Mutating a minibinder against RimM

The target is ribosome maturation factor RimM from Anseongella ginsenosidimutans.

Target sequence: MATAGFFIVGYVSKTKGLKGELLLKIEAEHPEKYQQTESVFLEIKGKPVPFFVLSFRPQPGKKTAVVTLEDVDSVEKARELTGVSVLLPLSEKIESKSPPFAELKGFQVTDSAIGPLGPIREIVQYPGHSVAVLTYREREIMFPLNEALIEKIDKQNSELFVNLPEGLLEIYLD

Starting binder: DVERDLRMLEKIDRLVDRYADNLEIIQFLGIVVFEIFKRNRGVSRRSRIQRAIRRLRRKIFRVIRRLLLR

Co-folded model of the target and the binder:
């Protein structure tokens, strides 16, 4: 879980080049909106350790960015940071006008394999993940909402068509 | 119900194996296990359910790390 008072922007995926550049995988929406940030925190040994950002270059069309941090000026130092979570204070969280799937609350869900599941009761946001909650066969069911699983959104009829991973719904059924 | 949660954990465990190369699904399974953990928080740490939760969380963390480091 994220350190109290912070949210996860992404993580260090790998080193880039020989001068300590880091390739970040961005979990937050719209990586370009964070291009102007002046500092980040790296979660090291469970603590939010601050670093000044010298450059932040999002890669067009991808959820990645090339970043240079003060005092991380060699590939050796950068390599030690691989896998580390990148955090920002919650006060700096940049949110889209609405969460990506907020309007789907109440939509009737149909799965390509199983058929009708019923209406979405709630959409819950976890760091980097949207989750739909509905009741199916008297059980509370959770399933992920993301572009890979959504077949079609019919906004006129408030219908959502999904292709859930095989076996996922069975977690909740006897 | 503890027994139902144990059955859910067994099914999640199989899905972790089945979807071991899909980060999005593995992370979602981690969320589901966390919700099971929350509703069992008051149960003894030595109980079957708490041991099962810890074992599965460790397994999921290892899969996540492997996928992130590839």
């Amino acid at each position: 879980m994220a350190t109290a008072g912070f949210f996860i922007v992404g993580y260090v995926s790998k080193t880039k080049g020989l001068k300590g550049e880091l390739l970040l995988k961005i979990e937050a929406e719209h990586p370009e909106k964070y291009q102007q940030t002046e500092s980040v925190f790296l979660e090291i040994k469970g603590k939010p350790v601050p670093f000044f950002v010298l450059s932040f270059r999002p890669q067009p069309g991808k959820k990645t960015a090339v970043v240079t941090l003060e005092d991380v000026d060699s590939v050796e130092k950068a390599r030690e940071l691989t896998g580390v979570s990148v955090l920002l204070p919650l006060s700096e969280k940049i949110e889209s006008k609405s969460p990506p799937f907020a309007e789907l609350k109440g939509f009737q869900v149909t799965d390509s394999a199983i058929g009708p599941l019923g209406p979405i009761r709630e959409i819950v946001q976890y760091p980097g993940h949207s989750v739909a909650v509905l009741t199916y066969r008297e059980r509370e069911i959770m399933f992920p909402l993301n572009e890979a699983l959504i077949e079609k959104i019919d906004k006129q009829n408030s219908e959502l068509f999904v292709n859930l991973p095989e076996g996922l719904l069975e977690i909740y059924l006897d | 119900d503890v027994e139902r949660d144990l059955r859910m954990l067994e099914k999640i465990d199989r899905l972790v194996d089945r979807y071991a190369d899909n980060l999005e699904i593995i992370q979602f399974l981690g969320i589901v296990v966390f919700e099971i953990f929350k509703r069992n928080r008051g149960v003894s740490r030595r109980s079957r359910i708490q041991r099962a939760i810890r074992r599965l969380r460790r397994k999921i963390f290892r899969v996540i790390r492997r996928l992130l480091l590839r």

Every structure and outcome here comes from computation, with nothing measured in a lab.

Q: What does I12A, in the binder's first helix, do to the starting design?

A: The prediction hardly changes. I12 rests against the target's I171, which alanine only grazes, and binder Q27 loses its hydrogen bond to target H129. Neither loss seems costly, and the starting design remains the incumbent.

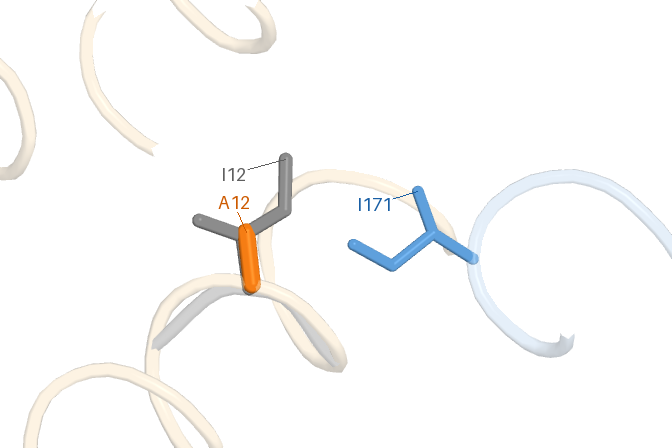
I12A beside target I171, with the old side chain gray, the new one orange and the target blue. Throughout, dashed lines are the polar contacts of just the one model drawn; the description keeps to bonds found in a majority of the models.

Q: How does Y19P, late in the same helix, fare?

A: It comes out behind in the prediction. Y19 lies against target P165 and hydrogen-bonds to the backbone of E166, whereas the candidate cannot be placed reliably. Proline probably forfeits those contacts and may distort the helix.

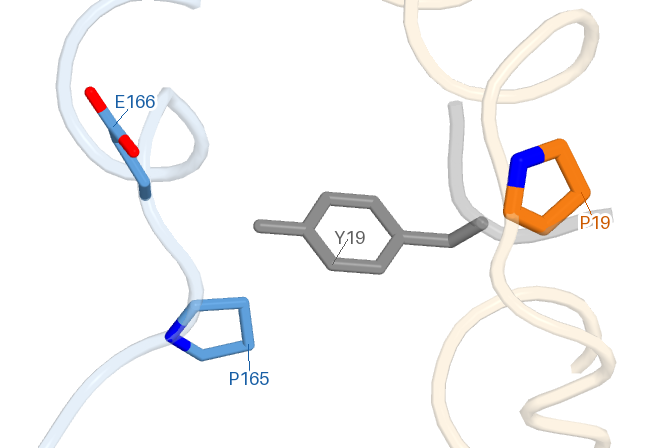
Y19P with target P165 and E166.

Q: What if K11Y in the first helix is paired with I31V in the second?

A: This is a poorer predicted binder, with an uncertain pose. In the incumbent, K11 hydrogen-bonds to the target backbone at E170 and L173 and leans on I171, while I31 meets target Y126 and H129. Either mutation could be responsible.

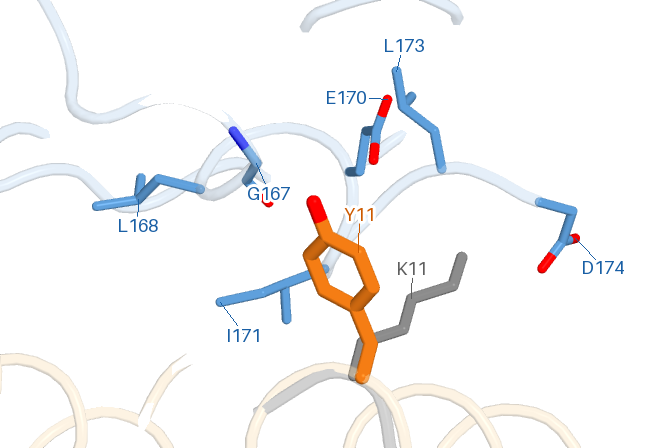
K11Y near target E170, I171, L173 and D174.

Q: And K11R alone?

A: It ties with the incumbent and is not kept. Arginine preserves lysine's contacts, adding a hydrogen bond to the target's I171 backbone and a salt bridge to D174. Either long, positive side chain appears to serve.

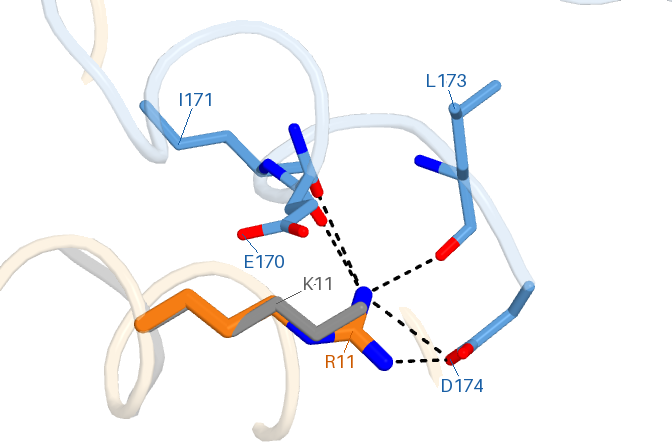
K11R with target E170, I171, L173 and D174.

Q: What comes of R4Y and E24P, near the starts of the first and second helices?

A: Predicted binding stays level, so neither is carried forward. Tyrosine removes a positive charge beside target R139, keeps the hydrogen bond to the Y172 backbone and adds packing there. Proline gives up a hydrogen bond to target N146 and just brushes H129. The pair does not reveal their separate effects.

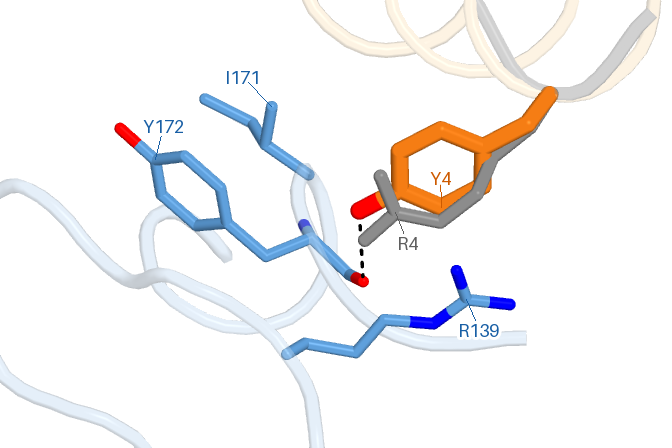
R4Y among target R139, I171 and Y172.

Q: How does Q27Y in the second helix compare?

A: It makes little predicted difference, and the incumbent stays. Tyrosine still lies against target H129 but lacks glutamine's hydrogen bond. Binder E24 now bonds to that histidine, perhaps compensating.

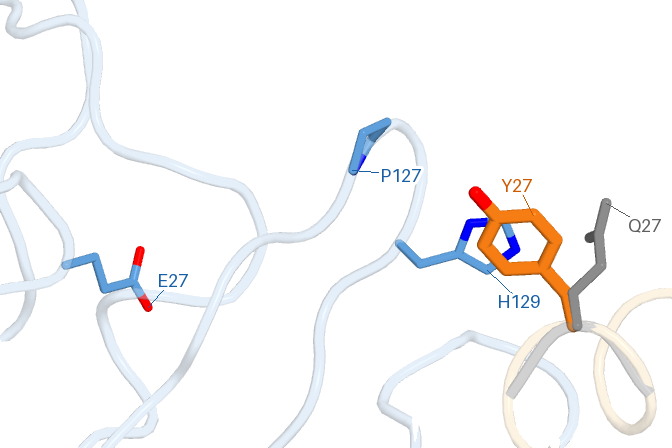
Q27Y with the target's E27, P127 and H129.

Q: What about Q27T together with F37K, further along that helix?

A: The pair comes out ahead in the prediction and becomes the incumbent. The smaller threonine keeps a hydrogen bond to target H129, the binder shifts, and its F28 backbone also bonds to H129. Position 37 has no steady target contact before or after. A better fit around the histidine is plausible, but neither mutation can be credited alone.

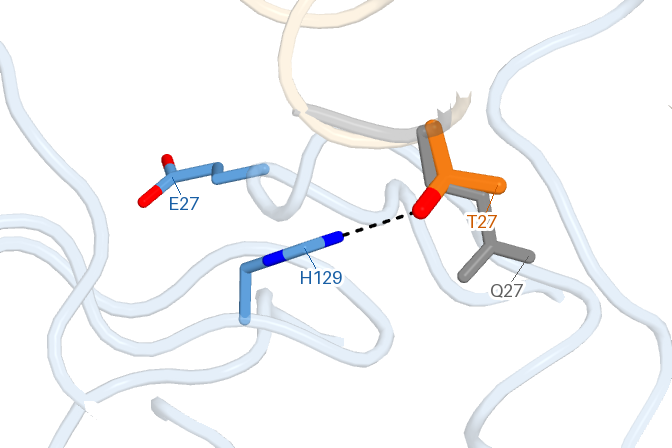
Q27T with the target's E27 and H129.

Q: What does R4Y do by itself on this design?

A: It is predicted to stabilize the complex and is kept. Here R4 merely sits near the like-charged target R139, while tyrosine fits against R139 and Y172 and hydrogen-bonds to the Y172 backbone. In the starting design, arginine already made that bond, which may be why the earlier pair gained nothing.

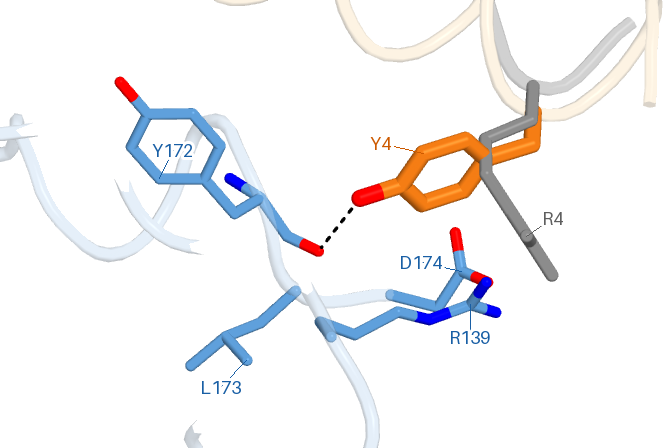
R4Y beside target R139, Y172, L173 and D174.

Q: What follows from F28L in the second helix?

A: The candidate falls far behind in the prediction. F28 nestles into a hydrophobic target patch formed by V131, M142, F143, P144 and L168, and with leucine no dependable pose emerges. Leucine is also hydrophobic, but probably cannot fill the space of a broad, flat ring.

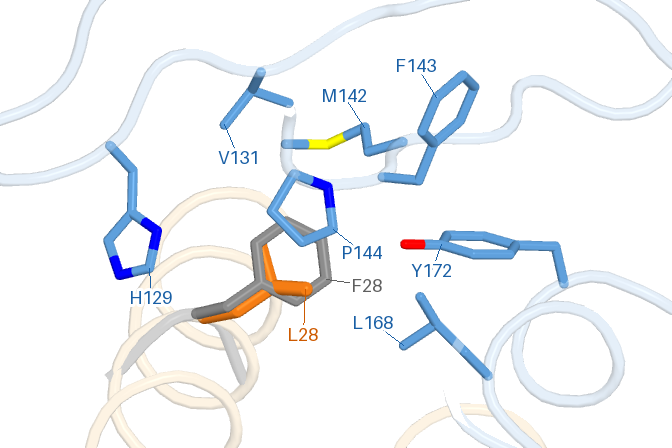
F28L among target V131, M142, F143, P144 and L168.

Q: How does I31Y, a turn further on, do?

A: It is a poorer predicted binder. Tyrosine retains contact with target Y126 and H129 and reaches P127, bonding to its backbone. Binder R57 and F61 also engage target E70 and F52, respectively. However, binder T27 and F28 lose their hydrogen bonds to H129, suggesting that the larger side chain upsets a more valuable arrangement.

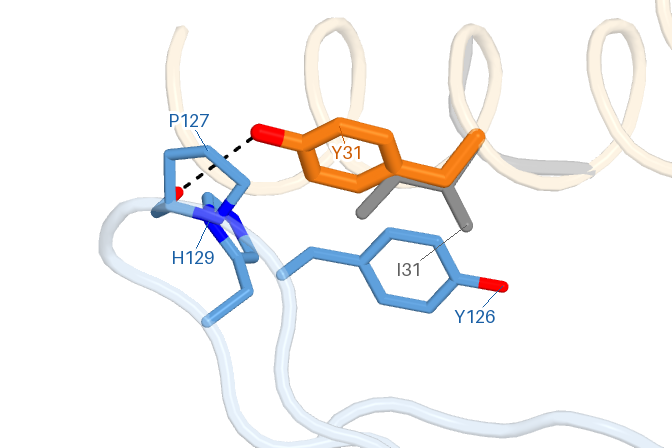
I31Y with target Y126, P127 and H129.

Q: What is the effect of E35S, on the same helical face?

A: It is predicted to destabilize the complex. Glutamate hydrogen-bonds to target Y126 and lies along both Y126 and M142. Serine only skims M142 and is probably too short to reach the tyrosine.

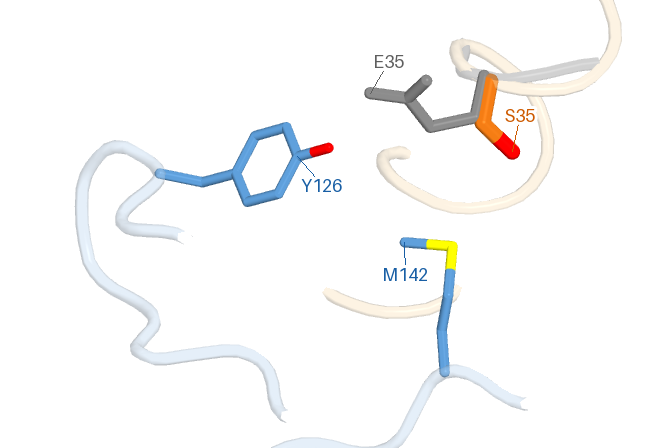
E35S beside target Y126 and M142.

Q: And E35R?

A: The result is a far poorer predicted binder. Arginine keeps contact with target M142 and forms a salt bridge to E140, but abandons Y126. New salt bridges from binder K37 and R57 to target E38 do not rescue it. Both replacements point to Y126 as an important partner, and the reversed charge may add to the cost.

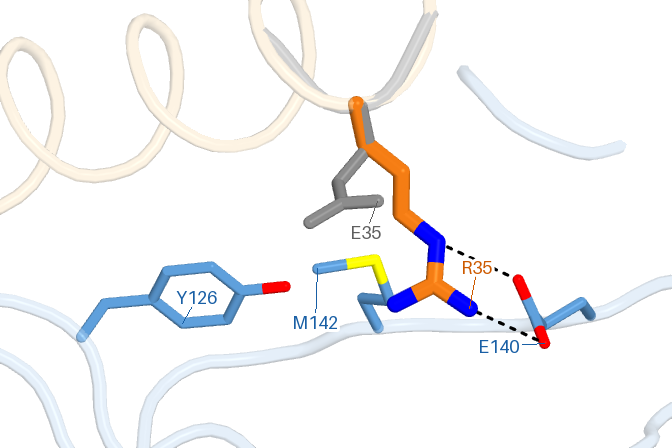
E35R with target Y126, E140 and M142.

Q: What happens with F61A in the third helix?

A: This candidate is a better predicted binder and takes over as incumbent. Neither side chain touches the target steadily in this comparison, so the contacts do not explain why removing the ring helps.

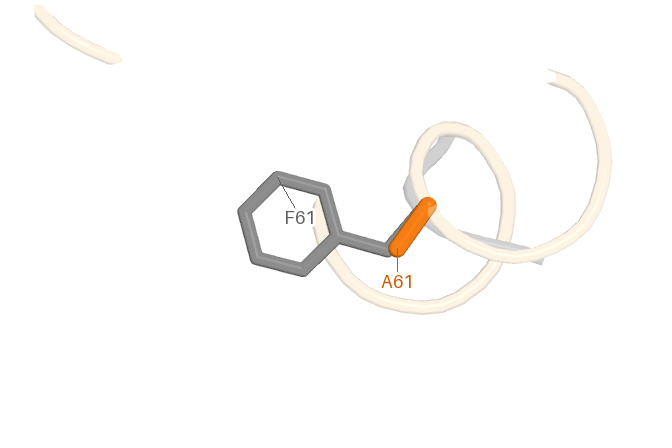
F61A, with no target residue near enough to draw.

Q: How does R7K in the first helix fare?

A: The prediction is essentially unchanged, and R7 stays. Lysine keeps the charge but loses the salt bridge to target D174, while binder L15 gains contact with target L168. That salt bridge appears dispensable.

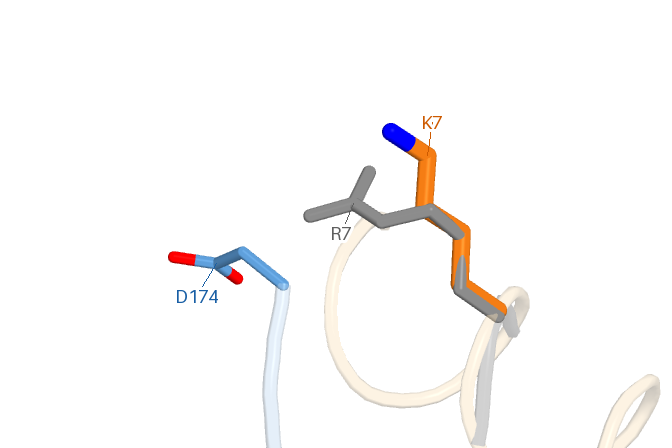
R7K beside target D174.

Q: What does F28I do?

A: It is predicted to destabilize the complex severely, leaving the binder's placement uncertain. Branched isoleucine seems no more able than leucine to replace the ring against target M142, F143 and P144, so hydrophobicity alone is probably insufficient.

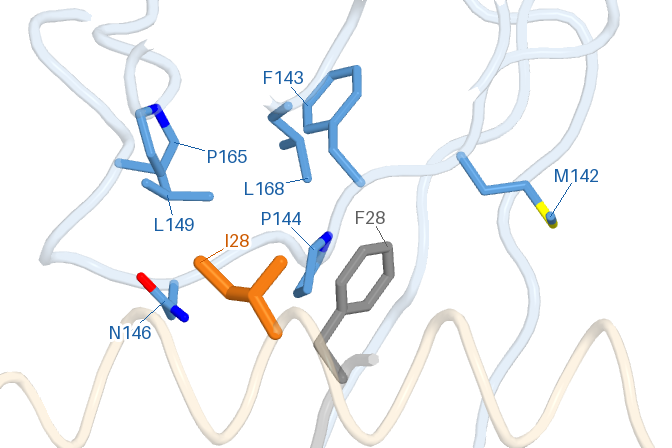
F28I among target M142, F143, P144 and L168.

Q: What about R18Y, late in the first helix?

A: It draws level with the incumbent and is set aside. At this stage R18 makes only glancing contact with target E166. Tyrosine hydrogen-bonds to that glutamate without evident benefit.

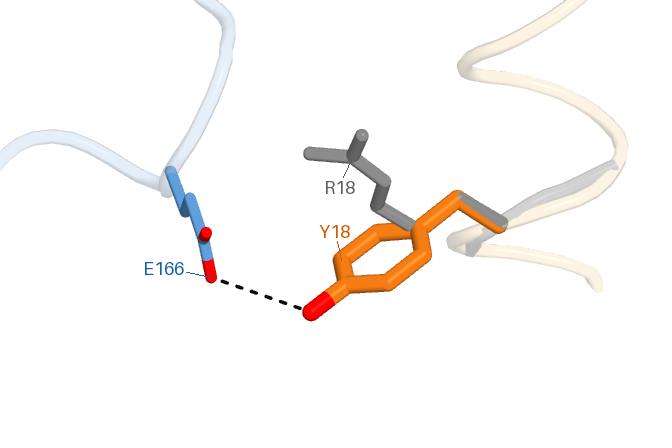
R18Y beside target E166.

Q: How does E24P do without a partner mutation?

A: It comes out ahead in the prediction and is adopted. E24 now only brushes target G128, H129 and N146; proline grazes H129, and the pose shifts. Proline often suits the start of a helix, and unlike before there is no hydrogen bond to N146 to lose. That may contribute, though the contacts alone do not explain the gain.

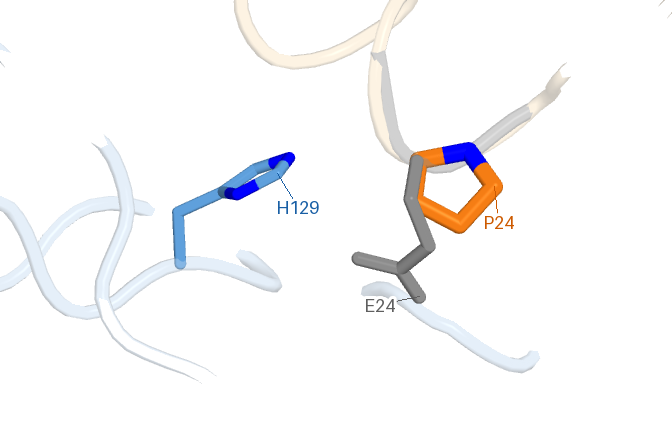
E24P beside target H129.

Q: What of D1S at the binder's N-terminus, combined with Q50G in the third helix?

A: The pair comes out behind in the prediction and is dropped. Neither position engages the target steadily before or after, so contacts offer no explanation. Glycine may loosen the helix, but its effect is not isolated.

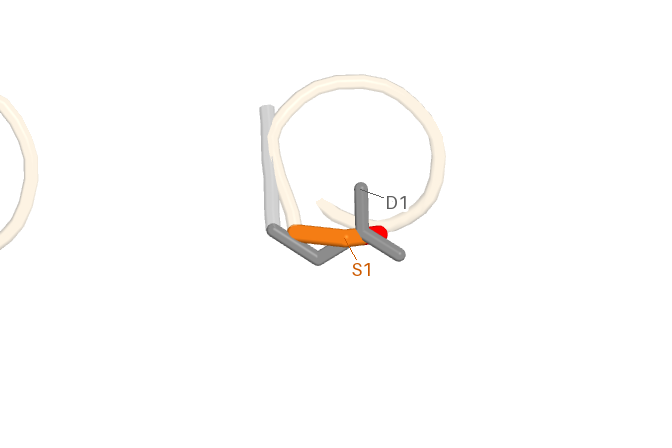
D1S, with no target residue near enough to draw.

The best design carries R4Y, E24P, Q27T, F37K and F61A. It is a far better predicted binder than the start, with a confidently modelled interface.

Final binder: DVEYDLRMLEKIDRLVDRYADNLPIITFLGIVVFEIKKRNRGVSRRSRIQRAIRRLRRKIARVIRRLLLR

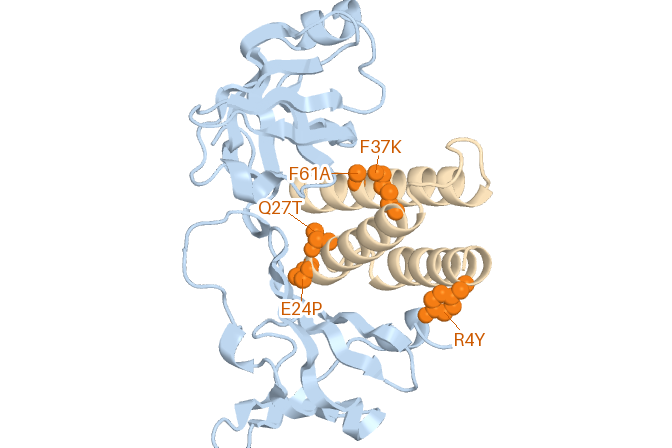
The final complex, with the target pale blue, the binder pale orange and the mutated side chains as orange spheres.

The predictions most clearly favor phenylalanine at binder position 28, seated in the target's hydrophobic patch around F143. Nearby they favor glutamate at 35 for target Y126, isoleucine at 31, and hydrogen bonds from T27 and the F28 backbone to target H129. In the design carrying T27 and K37, they also favor tyrosine at 4 beside target R139 and Y172, then alanine at 61 and proline at 24.

Along the first helix, the predictions support a long, positive side chain at 11 for the target backbone around E170, and tyrosine over proline at 19. In the final model the third helix also takes part: R57 and R58 pair with the target's acidic E38, E70 and D71, while A61, I64 and L68 meet target P50, F41 and F6, respectively. The worth of those contacts is largely untested.

The changes to avoid, by these predictions, are leucine or isoleucine at 28, a short or positive residue at 35, and a bulky ring at 31. Extra salt bridges and hydrogen bonds do not reliably improve predicted binding, least of all when they cost the bonds to target Y126 or H129.